# Mutating a minibinder against the plasmid maintenance system killer protein

An isoleucine in a loop of the target, the bacterial plasmid maintenance system killer protein, marks the site approached by an 87-residue helical minibinder. The rest of the site mixes hydrophobic and charged side chains.

Target sequence: MIHNIKHRGLKRLYAKGDRRGLRPDIADKAEVYLSILDTAESVDELNIIGFKLHPLVGDKRGFYSVFVSRNHRIIFRFEEGMAYDVDLVDYH

Starting binder sequence: MERELLVRMVKIFLEELKEIAEKVPDKEKFKTLAFDAIRHVKKFSEAKEDREFLERIKKELEKGKDPDKFLEEVEEKLEEFIKFLKQ

A model of the two together, with the target as the first chain:
């Protein structure tokens, strides 16, 4: 289940299928990831080939990351079947 | 998961499997990763016929005897599944 989404483009994509504000390649992968997050009961369900799921450290401790593109990740917290603070981040 | 999203998931997995094949010399480990990917696609397949198609593919891949052709067979079978989903 997804509790909240911080990134406006991801929020529109999740709520309406509206791809505005996202590059097409990012939107394609994000739709898959959001669909899996919405049905996942544990974070281990995202430990899938190509997702490169890993926990974050430092100032993002408590977050997980999945690979979107060279410069983009989706990050989130996951507790008791619920994804929190889902965000699309740019690593330039 | 809807079929359009399944197609995108399968394409993501196939791309990653191709990259791994270049880097993993252990052919049994590669087979394990490939079958695990198929298992995940099946898990997210809601339609009975889609899951049955994947089970048939899995069994056909398990019967293959030439480890040097295994990646090619995976590519062929997953592309068949993509075409099936788009019908």

That isoleucine, target Ile49, initially lies against the binder's first helix. All structures and binding effects described here come from computation, with none measured experimentally. Each mutant is made from and compared with the reference, the best design up to that point.

## 1. Leucine 17 to valine

Binder Leu17, in the first helix, rests against target Ile49. The valine mutant, set against the reference, is predicted to be an equivalent binder and is not kept.

Val17 has no stable target contact. Among other shifts, binder Glu15 and Glu16 gain salt bridges to target Lys29 and Lys52, respectively, which may offset the lost packing.

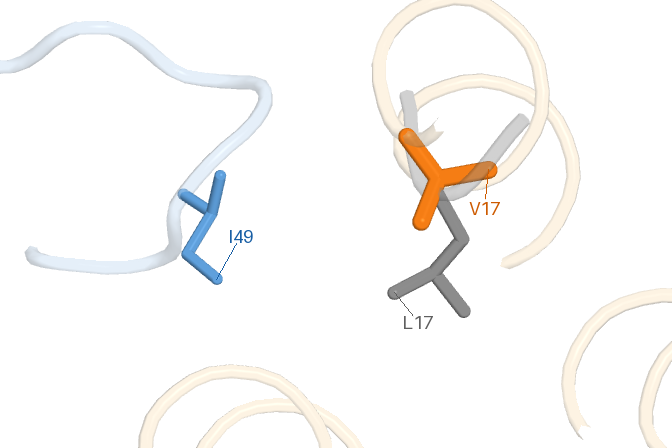
Leucine 17 to valine beside target Ile49, with the old side chain gray, the new one orange and the target blue. Only one of the repeated predictions is pictured each time, with dashes for its possible hydrogen bonds; the text goes by what most predictions agree on, which may be fewer bonds.

## 2. Leucine 5 to methionine

Binder Leu5, early in the first helix, lies against target Glu31. With methionine, predicted binding holds steady, and the reference stays.

Met5 also reaches target Val32, but this contact from a long, flexible side chain apparently adds little.

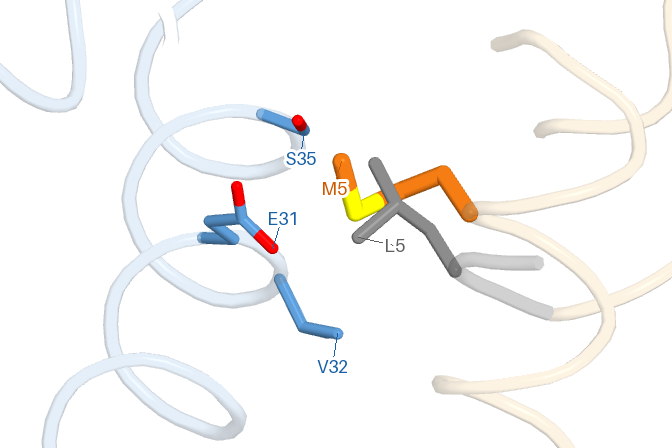
Leucine 5 to methionine, with target Glu31, Val32 and Ser35.

## 3. Phenylalanine 44 to serine

Binder Phe44, in the second helix, contacts target Ile36 and Ile48. Introducing serine is expected to make binding no different, and phenylalanine is retained.

Ser44 maintains neither contact, suggesting that the ring is dispensable in this design.

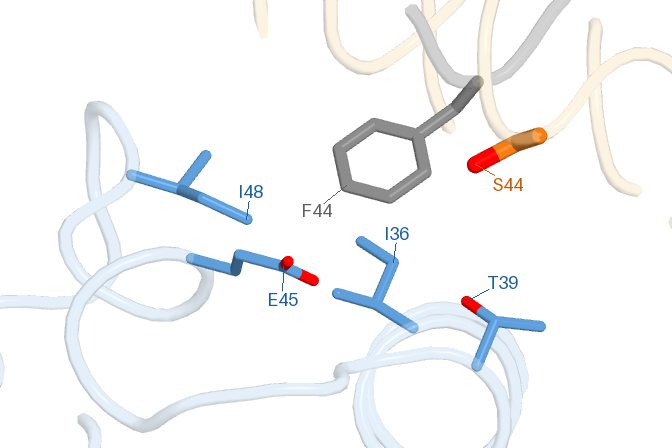
Phenylalanine 44 to serine, with target Ile36, Thr39, Glu45 and Ile48.

## 4. Leucine 5 to valine

This mutation shortens binder Leu5, which touches target Glu31. As a result, predicted affinity is gained, and the mutant becomes the reference.

Val5 contacts target Glu31 and Val32. Methionine reaches the same pair without benefit, so the gain may come from valine's compact, beta-branched shape, which has less flexibility to lose on binding.

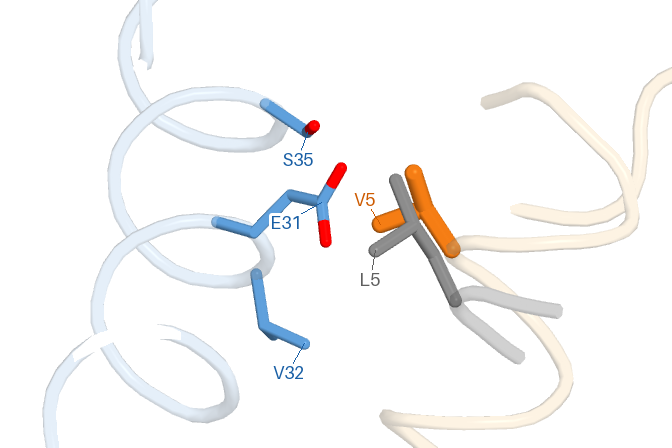
Leucine 5 to valine, with target Glu31, Val32 and Ser35.

## 5. Methionine 9 to arginine and lysine 43 to methionine

Binder Met9, in the first helix, covers target Val32 and Ile36, while binder Lys43, in the second, only grazes target Glu45. Modelled engagement of the target wanes sharply, and both mutations are dropped.

The mutant cannot be placed reliably on the target. A charge forced against hydrophobic residues is a plausible cause, although neither mutation is tested alone.

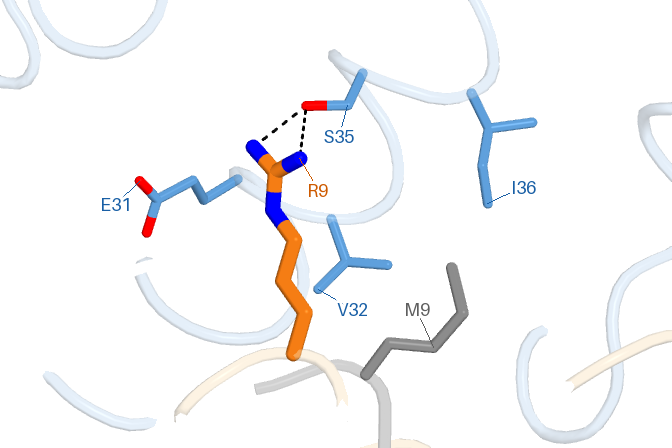
Methionine 9 to arginine, with target Glu31, Val32, Ser35 and Ile36.

## 6. Methionine 1 to isoleucine and valine 5 to threonine

The binder's N-terminal Met1 touches target Ser35, and its Val5 meets target Glu31 and Val32. The double mutant is predicted to bind about as well as the reference, which stands.

Ile1 adds contact with target Ile36. Thr5 hydrogen-bonds to target Glu31 and stays against Val32, perhaps because threonine shares valine's shape.

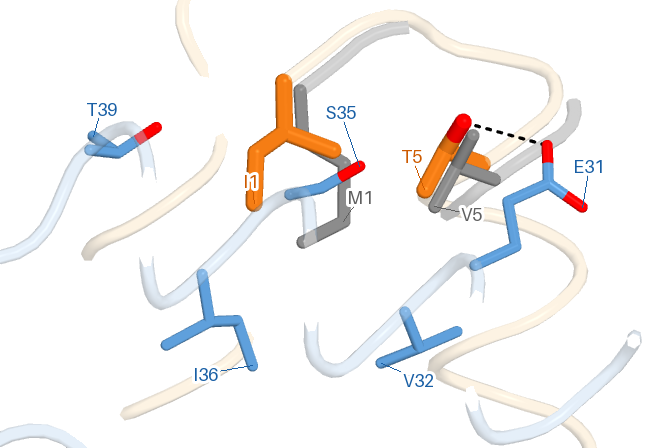
Methionine 1 to isoleucine and valine 5 to threonine, with target Glu31, Val32, Ser35 and Ile36.

## 7. Arginine 8 to alanine and isoleucine 12 to threonine

In the first helix, binder Arg8 forms salt bridges with target Asp28 and Glu31, despite the nearby positive charge of target Arg19. Binder Ile12 leans on target Lys29. Predicted binding deteriorates greatly, and the pair is discarded.

Ala8 merely brushes target Val32, Thr12 shifts to target Phe51, and binder Val5 loses its contacts. Removing the arginine's salt bridges probably hurts, but the two mutations' effects cannot be separated.

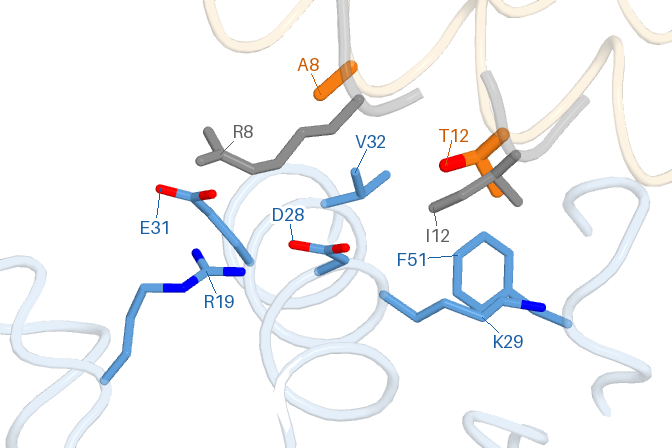
Arginine 8 to alanine and isoleucine 12 to threonine, with target Arg19, Asp28, Lys29, Glu31, Val32 and Phe51.

## 8. Leucine 33 to methionine

Binder Leu33, in the second helix, scarcely reaches target Ile49. Placing methionine here is expected to leave binding unchanged, so leucine stays.

Met33 settles against target Ile49, but this extra hydrophobic contact seems to matter little.

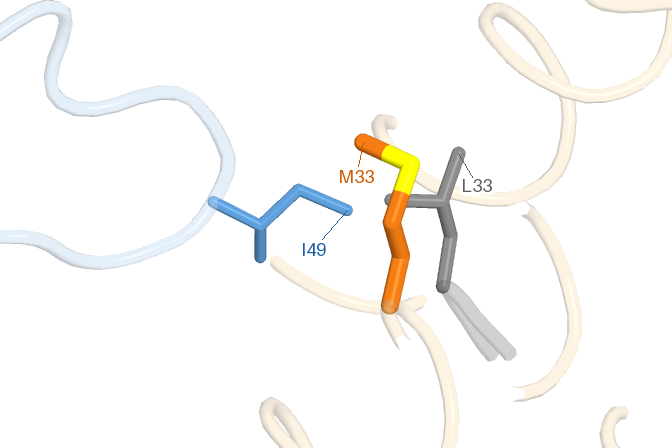
Leucine 33 to methionine, with target Ile49.

## 9. Glutamate 16 to arginine

Binder Glu16, in the first helix, sits against target Gly50. As a result of the charge reversal, much predicted affinity is lost, and glutamate is retained.

Arg16 contacts target Ile49 and Gly50 but comes close to target Lys52, while binder Met9 loses target Ile36. Repulsion between the arginine and lysine is the likely cause.

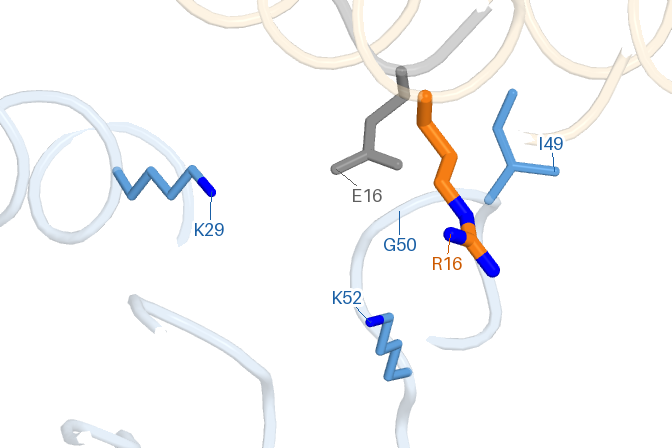
Glutamate 16 to arginine, with target Lys29, Ile49, Gly50 and Lys52.

## 10. Arginine 8 to asparagine and methionine 9 to valine

Binder Arg8 pairs with target Asp28 and Glu31, and binder Met9 spans target Val32 and Ile36. Computed engagement weakens, and the mutant is set aside.

Asn8 offers a hydrogen bond to target Glu31 in place of the salt bridges, and Val9 reaches only target Val32. Either shortening could account for the decline.

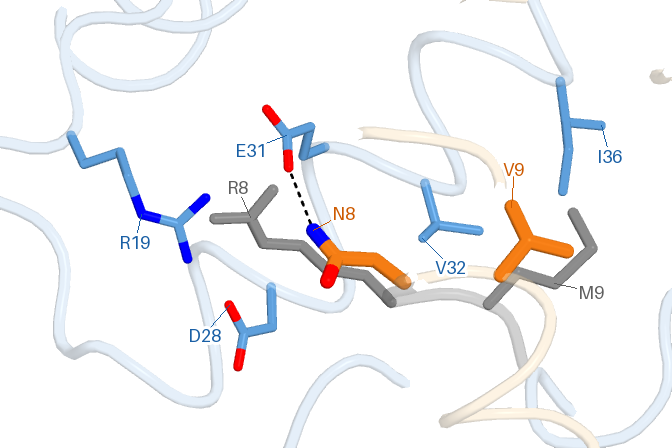
Arginine 8 to asparagine and methionine 9 to valine, with target Arg19, Asp28, Glu31, Val32 and Ile36.

## 11. Methionine 1 to lysine and valine 5 to leucine

Binder Met1 contacts target Ser35, and binder Val5 contacts target Glu31 and Val32. Set against the reference, this mutant is a weaker predicted binder and is not kept.

Lys1 finds no lasting partner, Leu5 touches target Glu31, Val32 and Ser35, and binder Phe13 loses target Phe51. The result fits valine's earlier advantage over leucine, though the lysine may contribute.

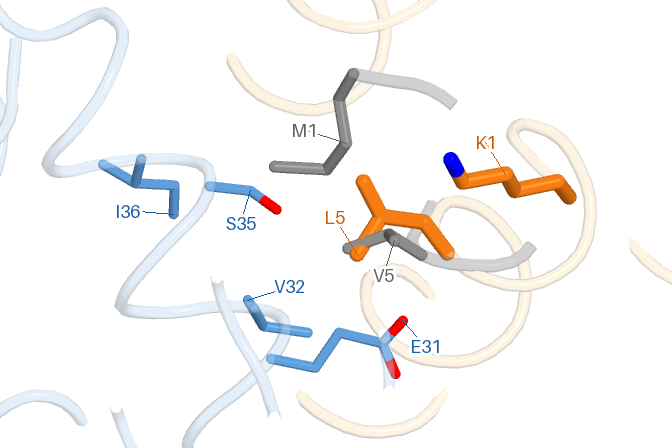
Methionine 1 to lysine and valine 5 to leucine, with target Glu31, Val32, Ser35 and Ile36.

## 12. Histidine 40 to tyrosine

Binder His40, in the second helix, rests on target Ile48. With tyrosine, modelled binding holds steady, and the reference is unchanged.

Tyr40 only skims target Asp44 and Asn47, and contact with target Phe51 passes from binder Phe13 to Ile12. The histidine's packing appears to be expendable.

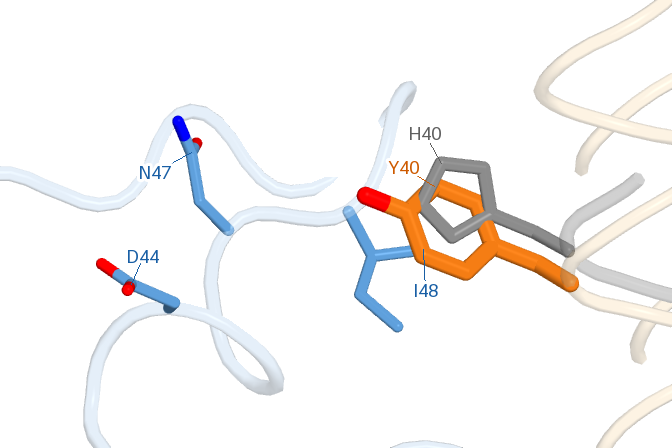
Histidine 40 to tyrosine, with target Asp44, Asn47 and Ile48.

## 13. Phenylalanine 13 to tyrosine

Binder Phe13, in the first helix, lies against target Ile48 and Phe51. Adding a hydroxyl to its ring is expected to make binding weaker, and the mutation is dropped.

Tyr13 contacts target Ile48 and Ile49, leaving target Phe51 to binder Ile12. The same handover costs nothing in mutant 12, so a poorer fit of the enlarged side chain is a likelier explanation.

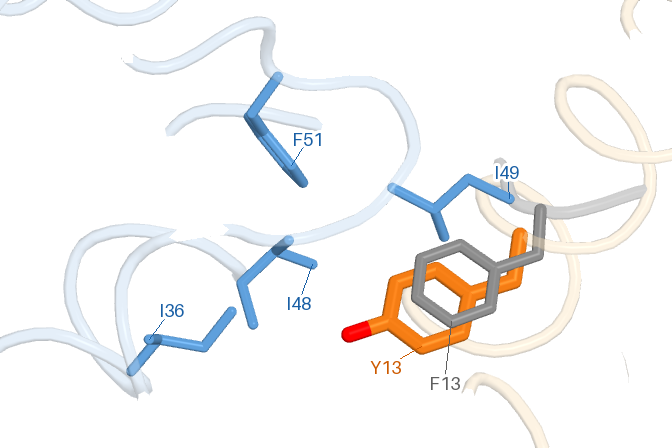
Phenylalanine 13 to tyrosine, with target Ile36, Ile48, Ile49 and Phe51.

## 14. Isoleucine 12 to serine

Binder Ile12 lies along target Lys29. With the change to serine, predicted affinity is lost, and isoleucine stays.

Ser12 hydrogen-bonds to target Lys29, while binder Phe13 loses target Phe51. The polar contact apparently cannot replace isoleucine's hydrophobic bulk.

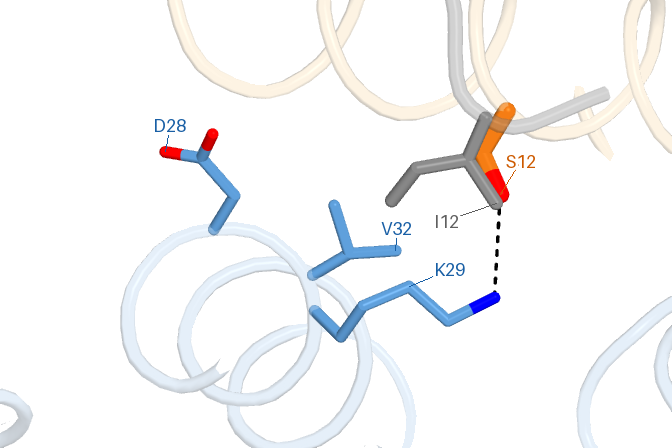
Isoleucine 12 to serine, with target Asp28, Lys29 and Val32.

## 15. Histidine 40 to glutamine and phenylalanine 44 to tyrosine

Binder His40 and Phe44 touch target Ile48 and Ile36, respectively. Modelled engagement intensifies, and the double mutant becomes the reference.

Gln40 contacts target Ile48 and Ile49 and hydrogen-bonds to the Ile49 backbone, while Tyr44 stays on target Ile36. Binder Ile12 takes over target Phe51. Loops often leave backbone groups free to pair with an amide, so the new bond may explain the gain, but neither mutation is isolated.

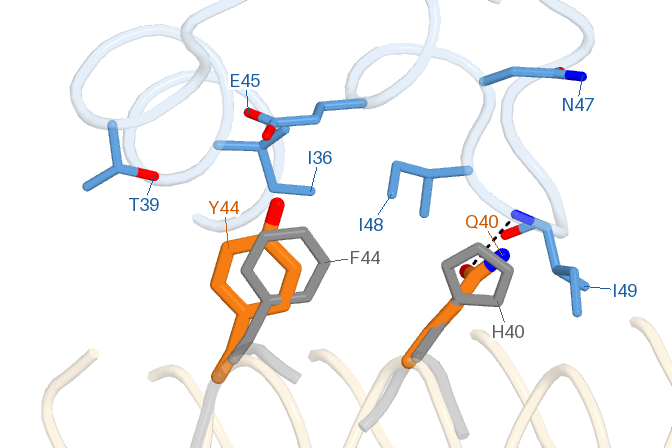
Histidine 40 to glutamine and phenylalanine 44 to tyrosine, with target Ile36, Asn47, Ile48 and Ile49.

## 16. Isoleucine 12 to lysine

Binder Ile12 now nestles among target Lys29, Val32 and Phe51. The lysine mutant is predicted to be a far weaker binder than the reference and is discarded.

No dependable bound arrangement emerges. Lysine presumably suits neither the hydrophobic surface nor the positive charge of target Lys29.

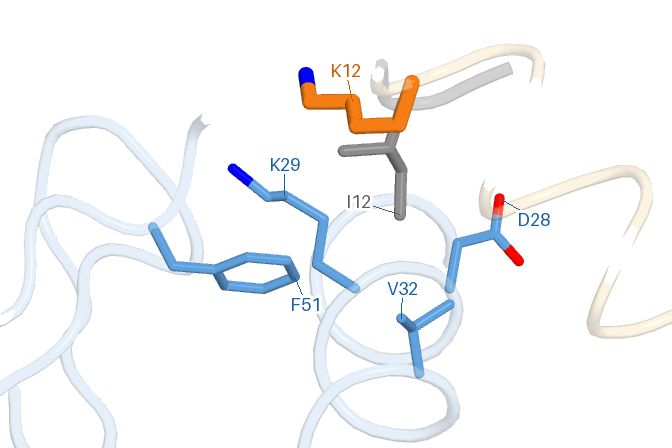
Isoleucine 12 to lysine, with target Asp28, Lys29, Val32 and Phe51.

## 17. Phenylalanine 13 to glutamine

Binder Phe13 now contacts target Ile48 and Ile49. With glutamine, predicted binding improves, and the mutation is kept.

Gln13 preserves both contacts. Binder Met1, Met9 and Ile12 gain target Ile36, Ile48 and Gly50, respectively, while binder Val5 and Gln40 lose their packing against target Glu31 and Ile49. A slimmer side chain may let its neighbors settle closer, consistent with the penalty for tyrosine in an earlier reference.

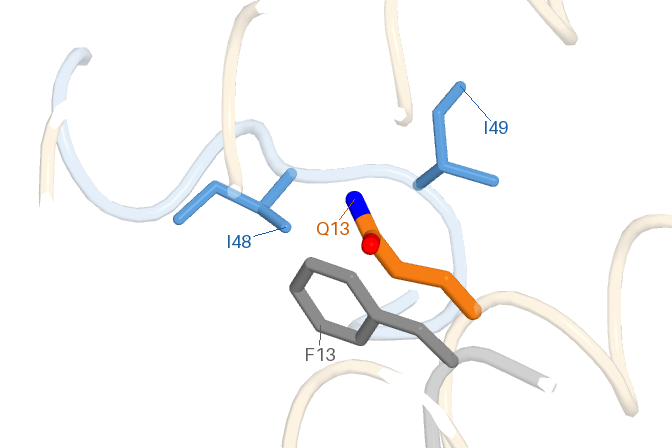
Phenylalanine 13 to glutamine, with target Ile48 and Ile49.

## The final design and what the target wants

The best design is mutant 17, which carries leucine 5 to valine, phenylalanine 13 to glutamine, histidine 40 to glutamine and phenylalanine 44 to tyrosine. It is predicted to bind far better than the starting design, with a confidently modelled interface.

Final binder sequence: MEREVLVRMVKIQLEELKEIAEKVPDKEKFKTLAFDAIRQVKKYSEAKEDREFLERIKKELEKGKDPDKFLEEVEEKLEEFIKFLKQ

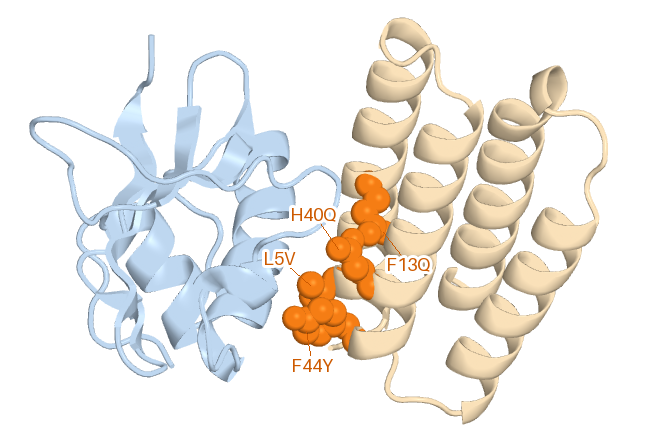
The final complex, with the target pale blue, the binder pale orange and side chains that differ from the start as orange spheres.

The predictions favor a hydrophobic strip on the binder's first helix: a small beta-branched residue at position 5 against target Val32, methionine at 9 against target Val32 and Ile48, and isoleucine at 12 among target Lys29, Val32, Gly50 and Phe51. Complementary charges flank this strip. Binder Arg8 pairs with target Asp28 and Glu31, binder Glu15 with target Lys29, and binder Glu16 and Glu19 with target Lys52.

At the target's Ile48 and Ile49 loop, the predictions favor glutamine over an aromatic ring at binder position 13. They also favor binder Gln40, which bonds to the backbone of target Asn47 and Ile49, in combination with binder Tyr44. Binder positions 17, 33 and 44 tolerate the single substitutions tried.

The binder changes predicted to be worth avoiding are positive charge at 12 or 16, a small polar residue at 12 and tyrosine at 13. On the less direct evidence of double mutants, so are shortening Arg8 and making position 9 shorter or positively charged.